# Nanobody mutations against a bacterial nucleotidyltransferase domain-containing protein

The target is a nucleotidyltransferase domain-containing protein from Bacteria.

Target sequence: MASQFGLDASVIHRIRETLAGFPEIRRAVLYGSRAKGDFRPGSDIDLTLDTEGDTSLGFLYRVMEAIEELDLIYSFDISLFAHIENENLIEHIERVGVAFYHAETFAAEQAEKGRRLIYSEQSYQSEA

Starting nanobody, numbered sequentially along the chain: EVQLVESGGGLVQAGGSLRLSCVASGINIGDSLMAWYRQPPGNERDWVATIFGTSIHYADSVKGRFTVSRDNAKNTLYLQMNSLEPEDTATYYCWDLFNRIWGQGTLVTVSS

Co-folded model of the target and the binder:
Amino acid sequence: MASQFGLDASVIHRIRETLAGFPEIRRAVLYGSRAKGDFRPGSDIDLTLDTEGDTSLGFLYRVMEAIEELDLIYSFDISLFAHIENENLIEHIERVGVAFYHAETFAAEQAEKGRRLIYSEQSYQSEA
Amino acid sequence: EVQLVESGGGLVQAGGSLRLSCVASGINIGDSLMAWYRQPPGNERDWVATIFGTSIHYADSVKGRFTVSRDNAKNTLYLQMNSLEPEDTATYYCWDLFNRIWGQGTLVTVSS
């Protein structure tokens, strides 16, 4: 069963983990049918990125290439928010967009996971 | 809880200027996608401008006349409105996308 946006939690995590490989990406907003909740199984994953530093099309291309390497069954529509010129798209993102990724929050969650794994291993070993 | 409170509206003659403020509490506006909207009397809400990170987008109808800015220390979003025209008459609202919260609005009336 899908956990959020019609996507399994593992799929969401893999996407976020890929975005985390690009320090320039600070946030991502999901929009379109998956954000609205009227998606179908084949619906695109529509993301727009808030970036610092490198806002080139070359950068965007590298991000898209990294997402493609996940070999997921979904089609992605990825953009840099700063490059969007279509007023209707901006208004749509405003109306339906959902926070999908925040670099600092993701990093904090991964650090906490690492601490919990270390603690569990230490507790398990001491019971031997 | 999240609250947005707009202020700075009033009566102004065509060609004049006003600065609107949107004071936020319960969120850090620097971390959100924020927007200004306006609702002319008897009409639907229209998008005016959006700020997300360092990016600002404007509706064509206000480009060159309106400027959005943000003061993170005061947790306040601003809309500087210059060269006002009677068609700018509306109640102006700020919007926080991530919490889906509107302010109560501030009325701007532009007389000819």
């Amino acid at each position: 069963m899908a956990s959020q946006f019609g996507l399994d939690a593992s799929v969401i995590h893999r996407i976020r983990e890929t975005l985390a490989g690009f320090p320039e990406i600070r946030r991502a907003v999901l929009y379109g049918s998956r954000a609205k909740g009227d998606f179908r199984p084949g619906s695109d994953i529509d993301l727009t990125l808030d970036t610092e530093g490198d806002t080139s099309l070359g950068f965007l291309y590298r991000v898209m290439e990294a997402i493609e390497e996940l070999d997921l069954i979904y089609s992605f529509d990825i953009s840099l928010f700063a490059h969007i010129e279509n007023e209707n798209l901006i208004e749509h993102i405003e109306r339906v967009g959902v926070a999908f990724y925040h670099a600092e929050t993701f990093a904090a969650e991964q650090a906490e996971k690492g601490r919990r794994l270390i603690y569990s291993e230490q507790s398990y070993q001491s019971e031997a | 809880e999240v609250q947005l409170v707009e202020s700075g509206g009033g009566l102004v003659q065509a060609g004049g200027s006003l600065r609107l403020s949107c004071v936020a509490s319960g969120i850090n506006i620097g971390d959100s996608l924020m927007a200004w909207y306006r609702q002319p009397p008897g009409n639907e809400r229209d998008w005016v401008a959006t700020i997300f990170g360092t990016s600002i987008h404007y509706a064509d109808s206000v480009k060159g006349r309106f400027t959005v800015s943000r003061d993170n220390a005061k947790n306040t979003l601003y809309l500087q409105m210059n060269s006002l025209e009677p068609e700018d008459t509306a109640t102006y609202y700020c919007w926080d996308l991530f919490n889906r919260i509107w302010g109560q609005g501030t009325l701007v009336t532009v007389s000819s």

All structures and effects below come from computation, and none has been confirmed by experiment.

## The CDR loops around target G97 and F81

The L97F mutant, in the nanobody's CDR3, is predicted to bind far worse than the starting design, which remains the incumbent. L97 rests against target G97, while the mutant cannot be placed reliably on the target. Glycine has no side chain, so its partner lies close to the backbone, where a rigid phenyl ring may be hard to accommodate.

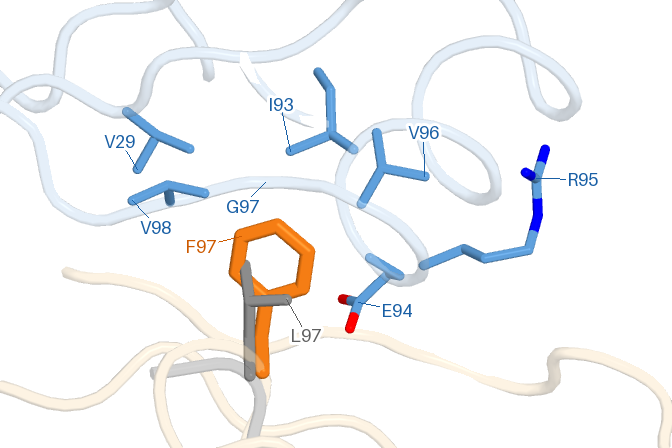
L97F is overlaid on the earlier design's pose near target V29 and I93 to V98, with the old side chain gray, the new one orange and target residues blue. The close-ups each come from a single predicted structure, whose polar contacts are dashed; the text goes by what most predictions agree on, which may be fewer bonds.

T50I/S55F, in CDR2, is also strongly disfavored by the calculation. In the incumbent, T50 hydrogen bonds to target E94 and S55 lies against target F81 and A82. Isoleucine cannot supply that bond, and phenylalanine needs much more room than serine. Either could be responsible, and the mutant has no dependable binding mode to inspect.

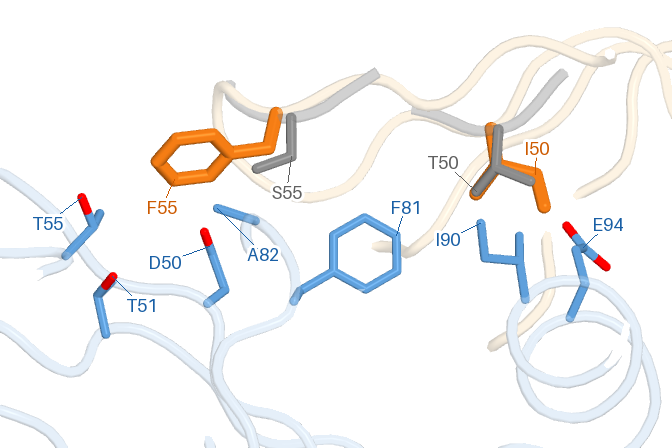
T50I/S55F is shown with target residues including F81, A82, I90 and E94.

S55T alone is predicted to improve binding and becomes the incumbent. This CDR2 residue touches the same helical target residues, F81 and A82, before and after. Threonine keeps the hydroxyl and adds a methyl group, which plausibly fits this nonpolar patch more snugly.

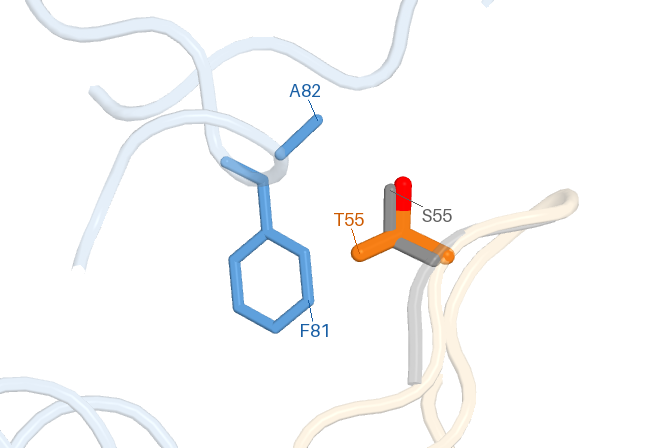
S55T is shown beside target F81 and A82.

G30E, in CDR1, leaves predicted binding about the same and is not kept. The glycine backbone hydrogen bonds to target R27, whereas the glutamate only grazes that residue. Opposite charges do not guarantee a salt bridge, and none forms here.

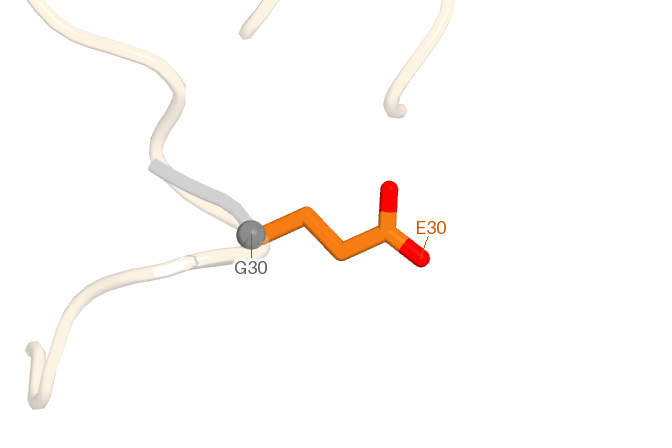
G30E is shown with no target residue near enough to draw.

The CDR2 mutant G53S/T55S is a poorer predicted binder, so the incumbent keeps G53 and T55. Glycine 53 skims target R27 and D50, and serine skims only D50. Position 55 stays against target F81 and A82, while nanobody H57 gains contact with target I84. Undoing the favorable S55T could account for the decline, leaving the effect of G53S unknown.

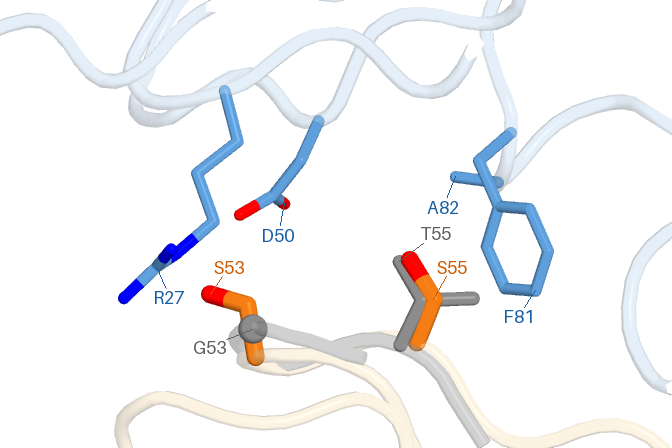
G53S/T55S is shown with target R27, D50, F81 and A82.

## The target helix around E94

R100H, in CDR3, is predicted to impair binding. R100 hydrogen bonds to the backbone of target R95, V96 and G97, where a helix gives way to a loop. Such helix ends expose carbonyl oxygens that suit a positively charged donor. The shorter histidine hardly reaches G97, and new hydrogen bonds from nanobody framework residues Y37 and W47 to target E94 apparently do not compensate.

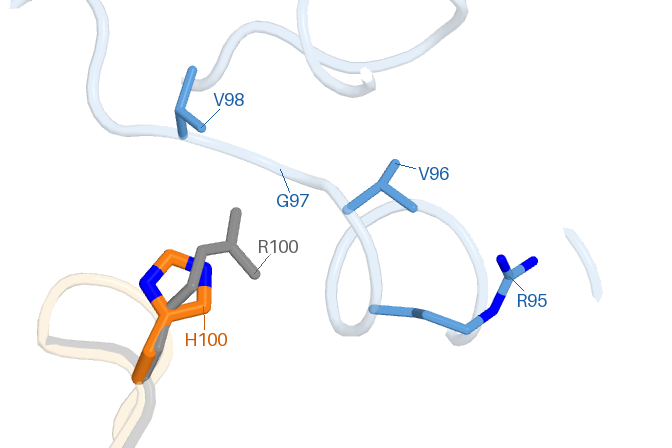
R100H is shown beside target R95, V96, G97 and V98.

R100Y is likewise predicted to bind worse, and the incumbent retains arginine. Tyrosine only brushes target R95, giving up the backbone hydrogen bonds, while nanobody Y37 and W47 again bond to target E94. A long side chain with a hydroxyl seems a poor substitute for a guanidinium group, which can donate in several directions at once.

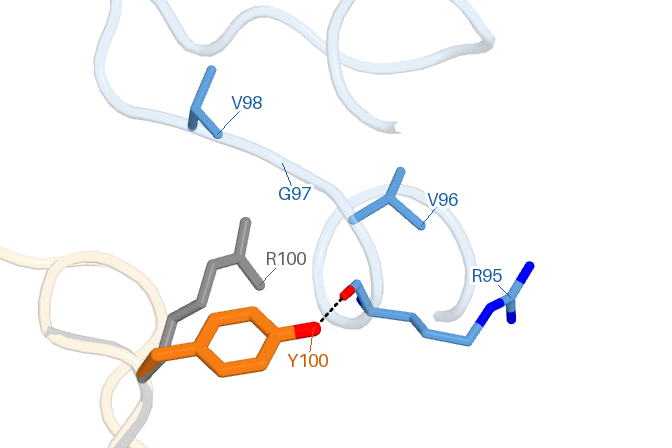
R100Y is shown beside target R95 through V98.

M34K/T50R, spanning CDR1 and CDR2, is a much poorer predicted binder and is discarded. M34 has only marginal contact with target E94, and K34 has no consistent partner. R50 trades threonine's hydrogen bond to E94 for a salt bridge and leans on target I90 instead of F81. Nanobody W47 loses target I90, while H57 and D60 lose hydrogen bonds to target F81 and E87, although Y37 gains one to E94. Arginine may crowd its neighbors, or lysine may disturb the fold, since position 34 usually faces the nanobody core.

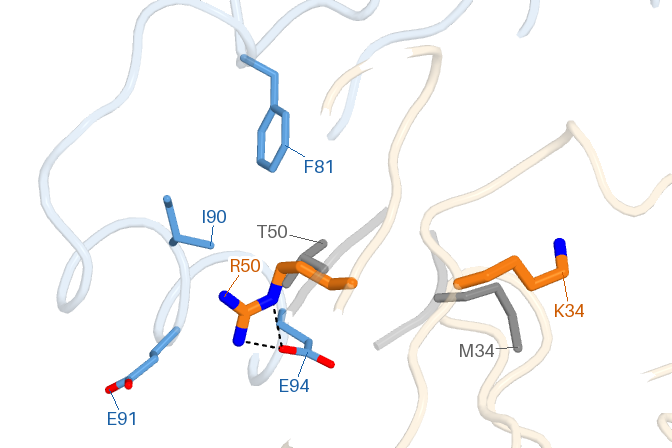
M34K/T50R is shown with target F81, I90, E91 and E94.

The calculation heavily disfavors W95E/R100M, in CDR3, and the incumbent stands. W95 and R100 normally hydrogen bond to the target backbone from E94 to G97, but this mutant finds no convincing placement. It removes both donors and introduces a negative charge near target E94. Their separate costs cannot be resolved.

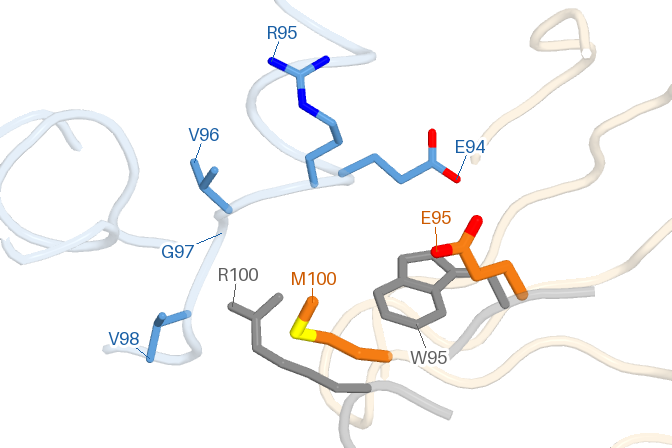
W95E/R100M is shown with target E94 through V98.

## CDR1 and its neighboring loops

L33M, in CDR1, is predicted to bind better and joins S55T in the incumbent. Leucine contacts only target E94, whereas methionine also reaches target F81 and I93. Its longer, unbranched side chain probably threads toward nonpolar surface that leucine cannot reach.

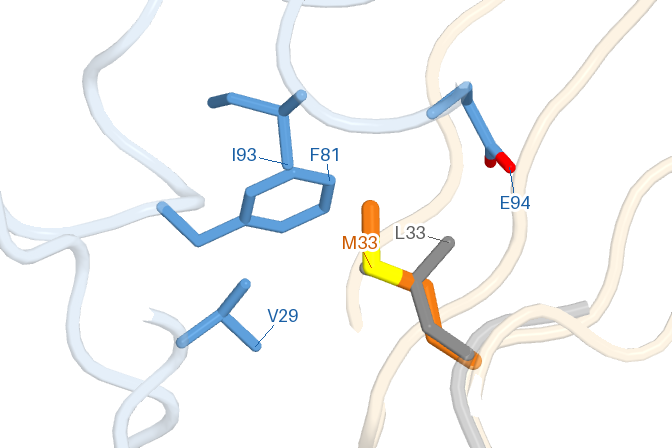
L33M is shown among target V29, F81, I93 and E94.

S32W/L97K, in CDR1 and CDR3, is predicted to impair binding severely and is dropped. S32 scarcely meets target R27, while W32 spreads over R27, V29, A99 and H102. L97 lies on target E94 and G97, while K97 lies along R95 to G97 and bonds to the R95 backbone. Meanwhile, nanobody D31 loses its salt bridge to target R27, and R100 loses its bonds to target R95 and G97. Lysine may compete with R100 for the helix end, although tryptophan could also be responsible. Added contacts can come at the expense of established ones.

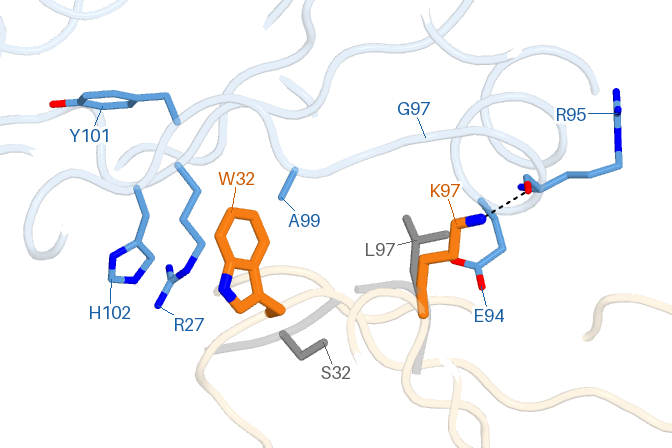
S32W/L97K is shown with target residues including R27, R95, G97, A99 and H102.

T54Y, in CDR2, makes no appreciable difference to predicted binding, so T54 stays. Threonine has little contact with target D50, while tyrosine rests on and hydrogen bonds to target loop residue E52. A bond at this edge of the site may only replace one to water.

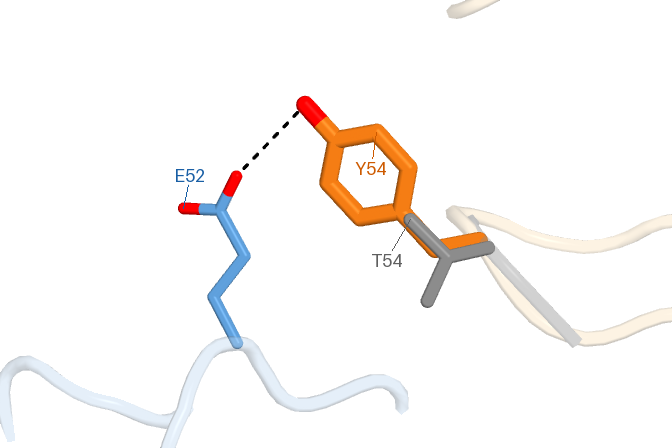
T54Y is shown beside target E52.

R100L, in CDR3, is disfavored by the calculation and is not retained. Arginine bonds to the backbone of target R95 and G97 in this incumbent, whereas leucine makes no lasting contact. Nanobody T50 picks up target F81, evidently to little avail. Together with histidine and tyrosine, this result suggests that the helix end needs arginine's reach and hydrogen bonding.

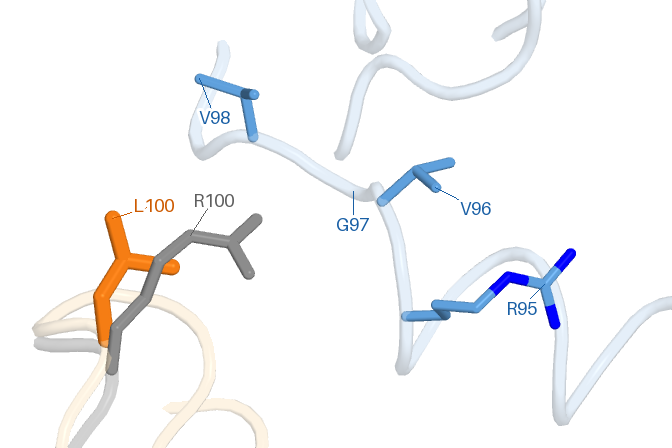
R100L is shown near target R95, V96, G97 and V98.

## The strand face around target R27

The CDR2 mutant T50N/F52A is predicted to bind much worse, leaving the incumbent unchanged. N50 preserves threonine's hydrogen bond to target E94 and also touches F81. F52 covers target R27, V29, D50 and F81, of which alanine keeps only F81. Nanobody D31 shifts its salt bridge from target R27 to R26, M33 loses target I93, and W95 loses a bond to target E94. A cavity left by the ring is a plausible cause, though asparagine may contribute.

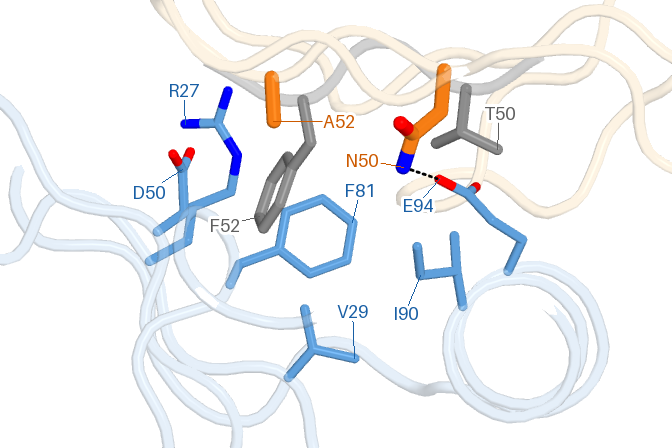
T50N/F52A is shown with target R27, V29, D50, F81, I90 and E94.

F52H is about as good a predicted binder as the incumbent, which keeps its phenylalanine. Histidine gives up target R27, V29 and D50 but retains F81 and adds a hydrogen bond to E94. Nanobody M33 moves from target F81 and I93 to R27, and W95 loses a bond to E94 as W47 settles against it. A polar ring can apparently serve here, with new interactions offsetting those lost.

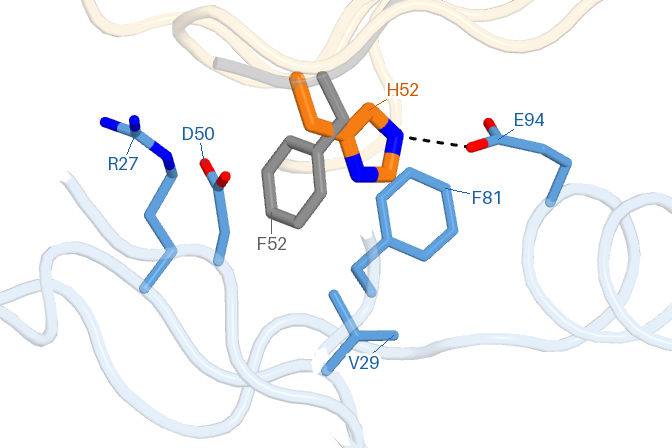
F52H is shown with target R27, V29, D50, F81 and E94.

G53I, in CDR2, is predicted to impair binding greatly and is set aside. Glycine hardly touches target D50, while isoleucine presses on target R27 and bonds to D50 through its own backbone. The salt bridge from nanobody D31 to R27 disappears, as does the contact of M33 with target I93. Branching close to the backbone may strain the loop or crowd R27.

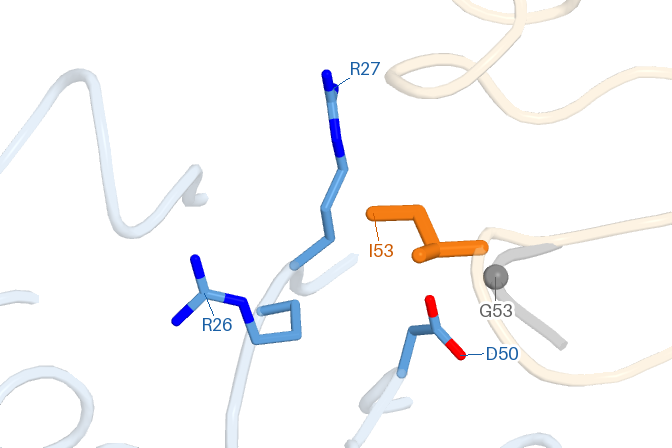
G53I is shown with target R26, R27 and D50.

S32Y, in CDR1, is a far poorer predicted binder, so serine remains. S32 lies just within reach of target R27, and tyrosine has no regular target partner. Nanobody T50 and R100 even gain contacts, with target F81 and V96 respectively. The contacts do not explain the decline, although both mutants with a bulky residue at 32 fare poorly.

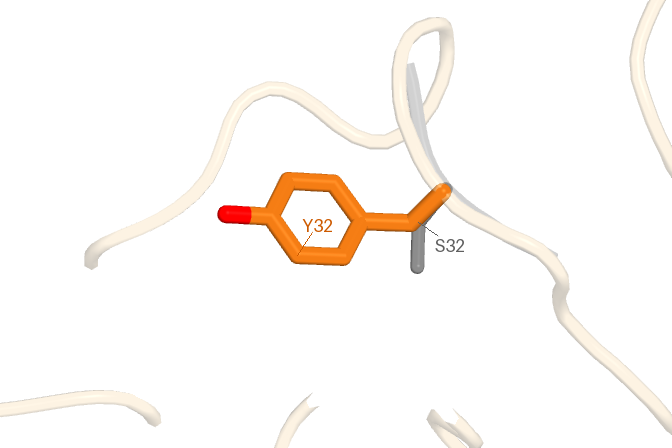
S32Y is shown with no target residue close enough to appear.

L97K/F98M, in CDR3, is strongly disfavored by the calculation and is not carried forward. In the incumbent, L97 covers target E94 and G97, and F98 lies across target R27, V29 and A99. The mutant's position on the target is uncertain. Adding a charge and removing a flat ring could each weaken this largely nonpolar contact.

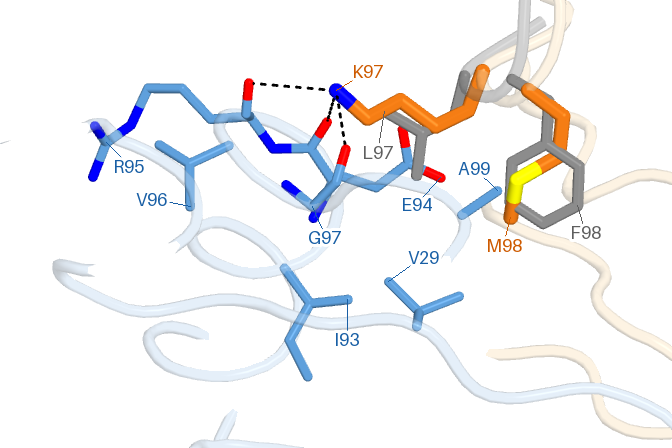
L97K/F98M is shown with target residues including V29, E94, G97 and A99.

G30E/G53Y, in CDR1 and CDR2, is predicted to improve binding and becomes the incumbent. G30 has no stable contact at this stage, and E30 only skirts target R26. Y53 lies against target R26 and E52, where glycine merely grazed D50. Nanobody D31 switches its salt bridge from target R27 to R26, and T50 gains target F81. Unlike isoleucine, tyrosine is unbranched next to the backbone and may carry its bulk clear of R27. G30E was neutral in an earlier background, which points toward Y53, but G53Y is never tested alone.

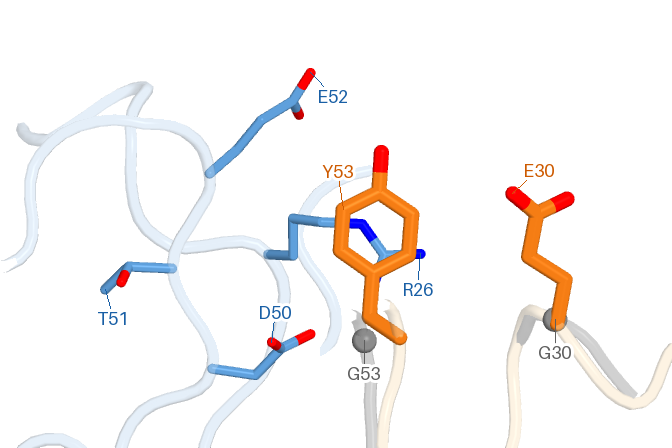
G30E/G53Y is shown with target R26, D50, T51 and E52.

## The interface as a whole

The best design carries G30E/L33M/G53Y/S55T. It is predicted to bind far better than the starting nanobody, with a confidently modelled interface.

Final sequence: EVQLVESGGGLVQAGGSLRLSCVASGINIEDSMMAWYRQPPGNERDWVATIFYTTIHYADSVKGRFTVSRDNAKNTLYLQMNSLEPEDTATYYCWDLFNRIWGQGTLVTVSS

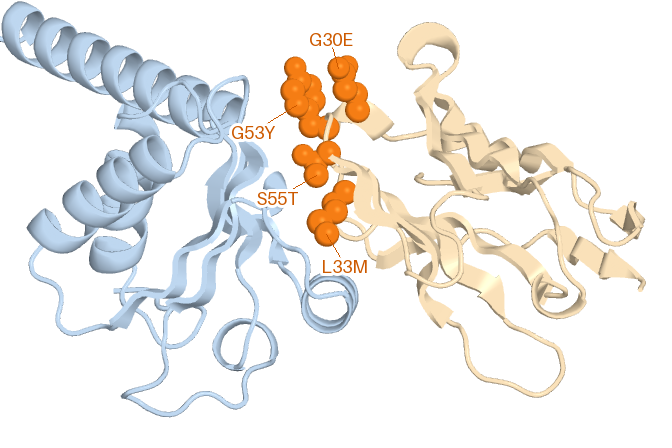
The final complex shows the target in pale blue and the nanobody in pale orange, with side chains that differ from the start as orange spheres.

Around target F81, the predictions favor modest refinements of shape: methionine at nanobody position 33 and threonine at 55. Position 52 accepts phenylalanine or histidine. Nanobody T50 and W95 hydrogen bond to target E94, and H57 to the F81 backbone, while framework W47 covers target E87, I90 and E91. Positions 50 and 95 change only in double mutants, all disfavored, so keeping them is prudent, though their individual importance is unresolved.

At the helix end, from target R95 to G97, the predictions favor arginine at nanobody position 100, with leucine at 97 and the neighboring F98 lying over target V29 and A99. On the strand face, they favor tyrosine at 53 together with E30, with nanobody D31 pairing with target R26. Positions 30 and 54 tolerate the larger residues tried without benefiting from them alone.

The predictions argue against bulky aromatics at 32, isoleucine at 53, phenylalanine at 97 and replacement of R100, and less directly against lysine at 97. Overall, they favor side chains that extend the packing while preserving the hydrogen bonds around the target's helix end.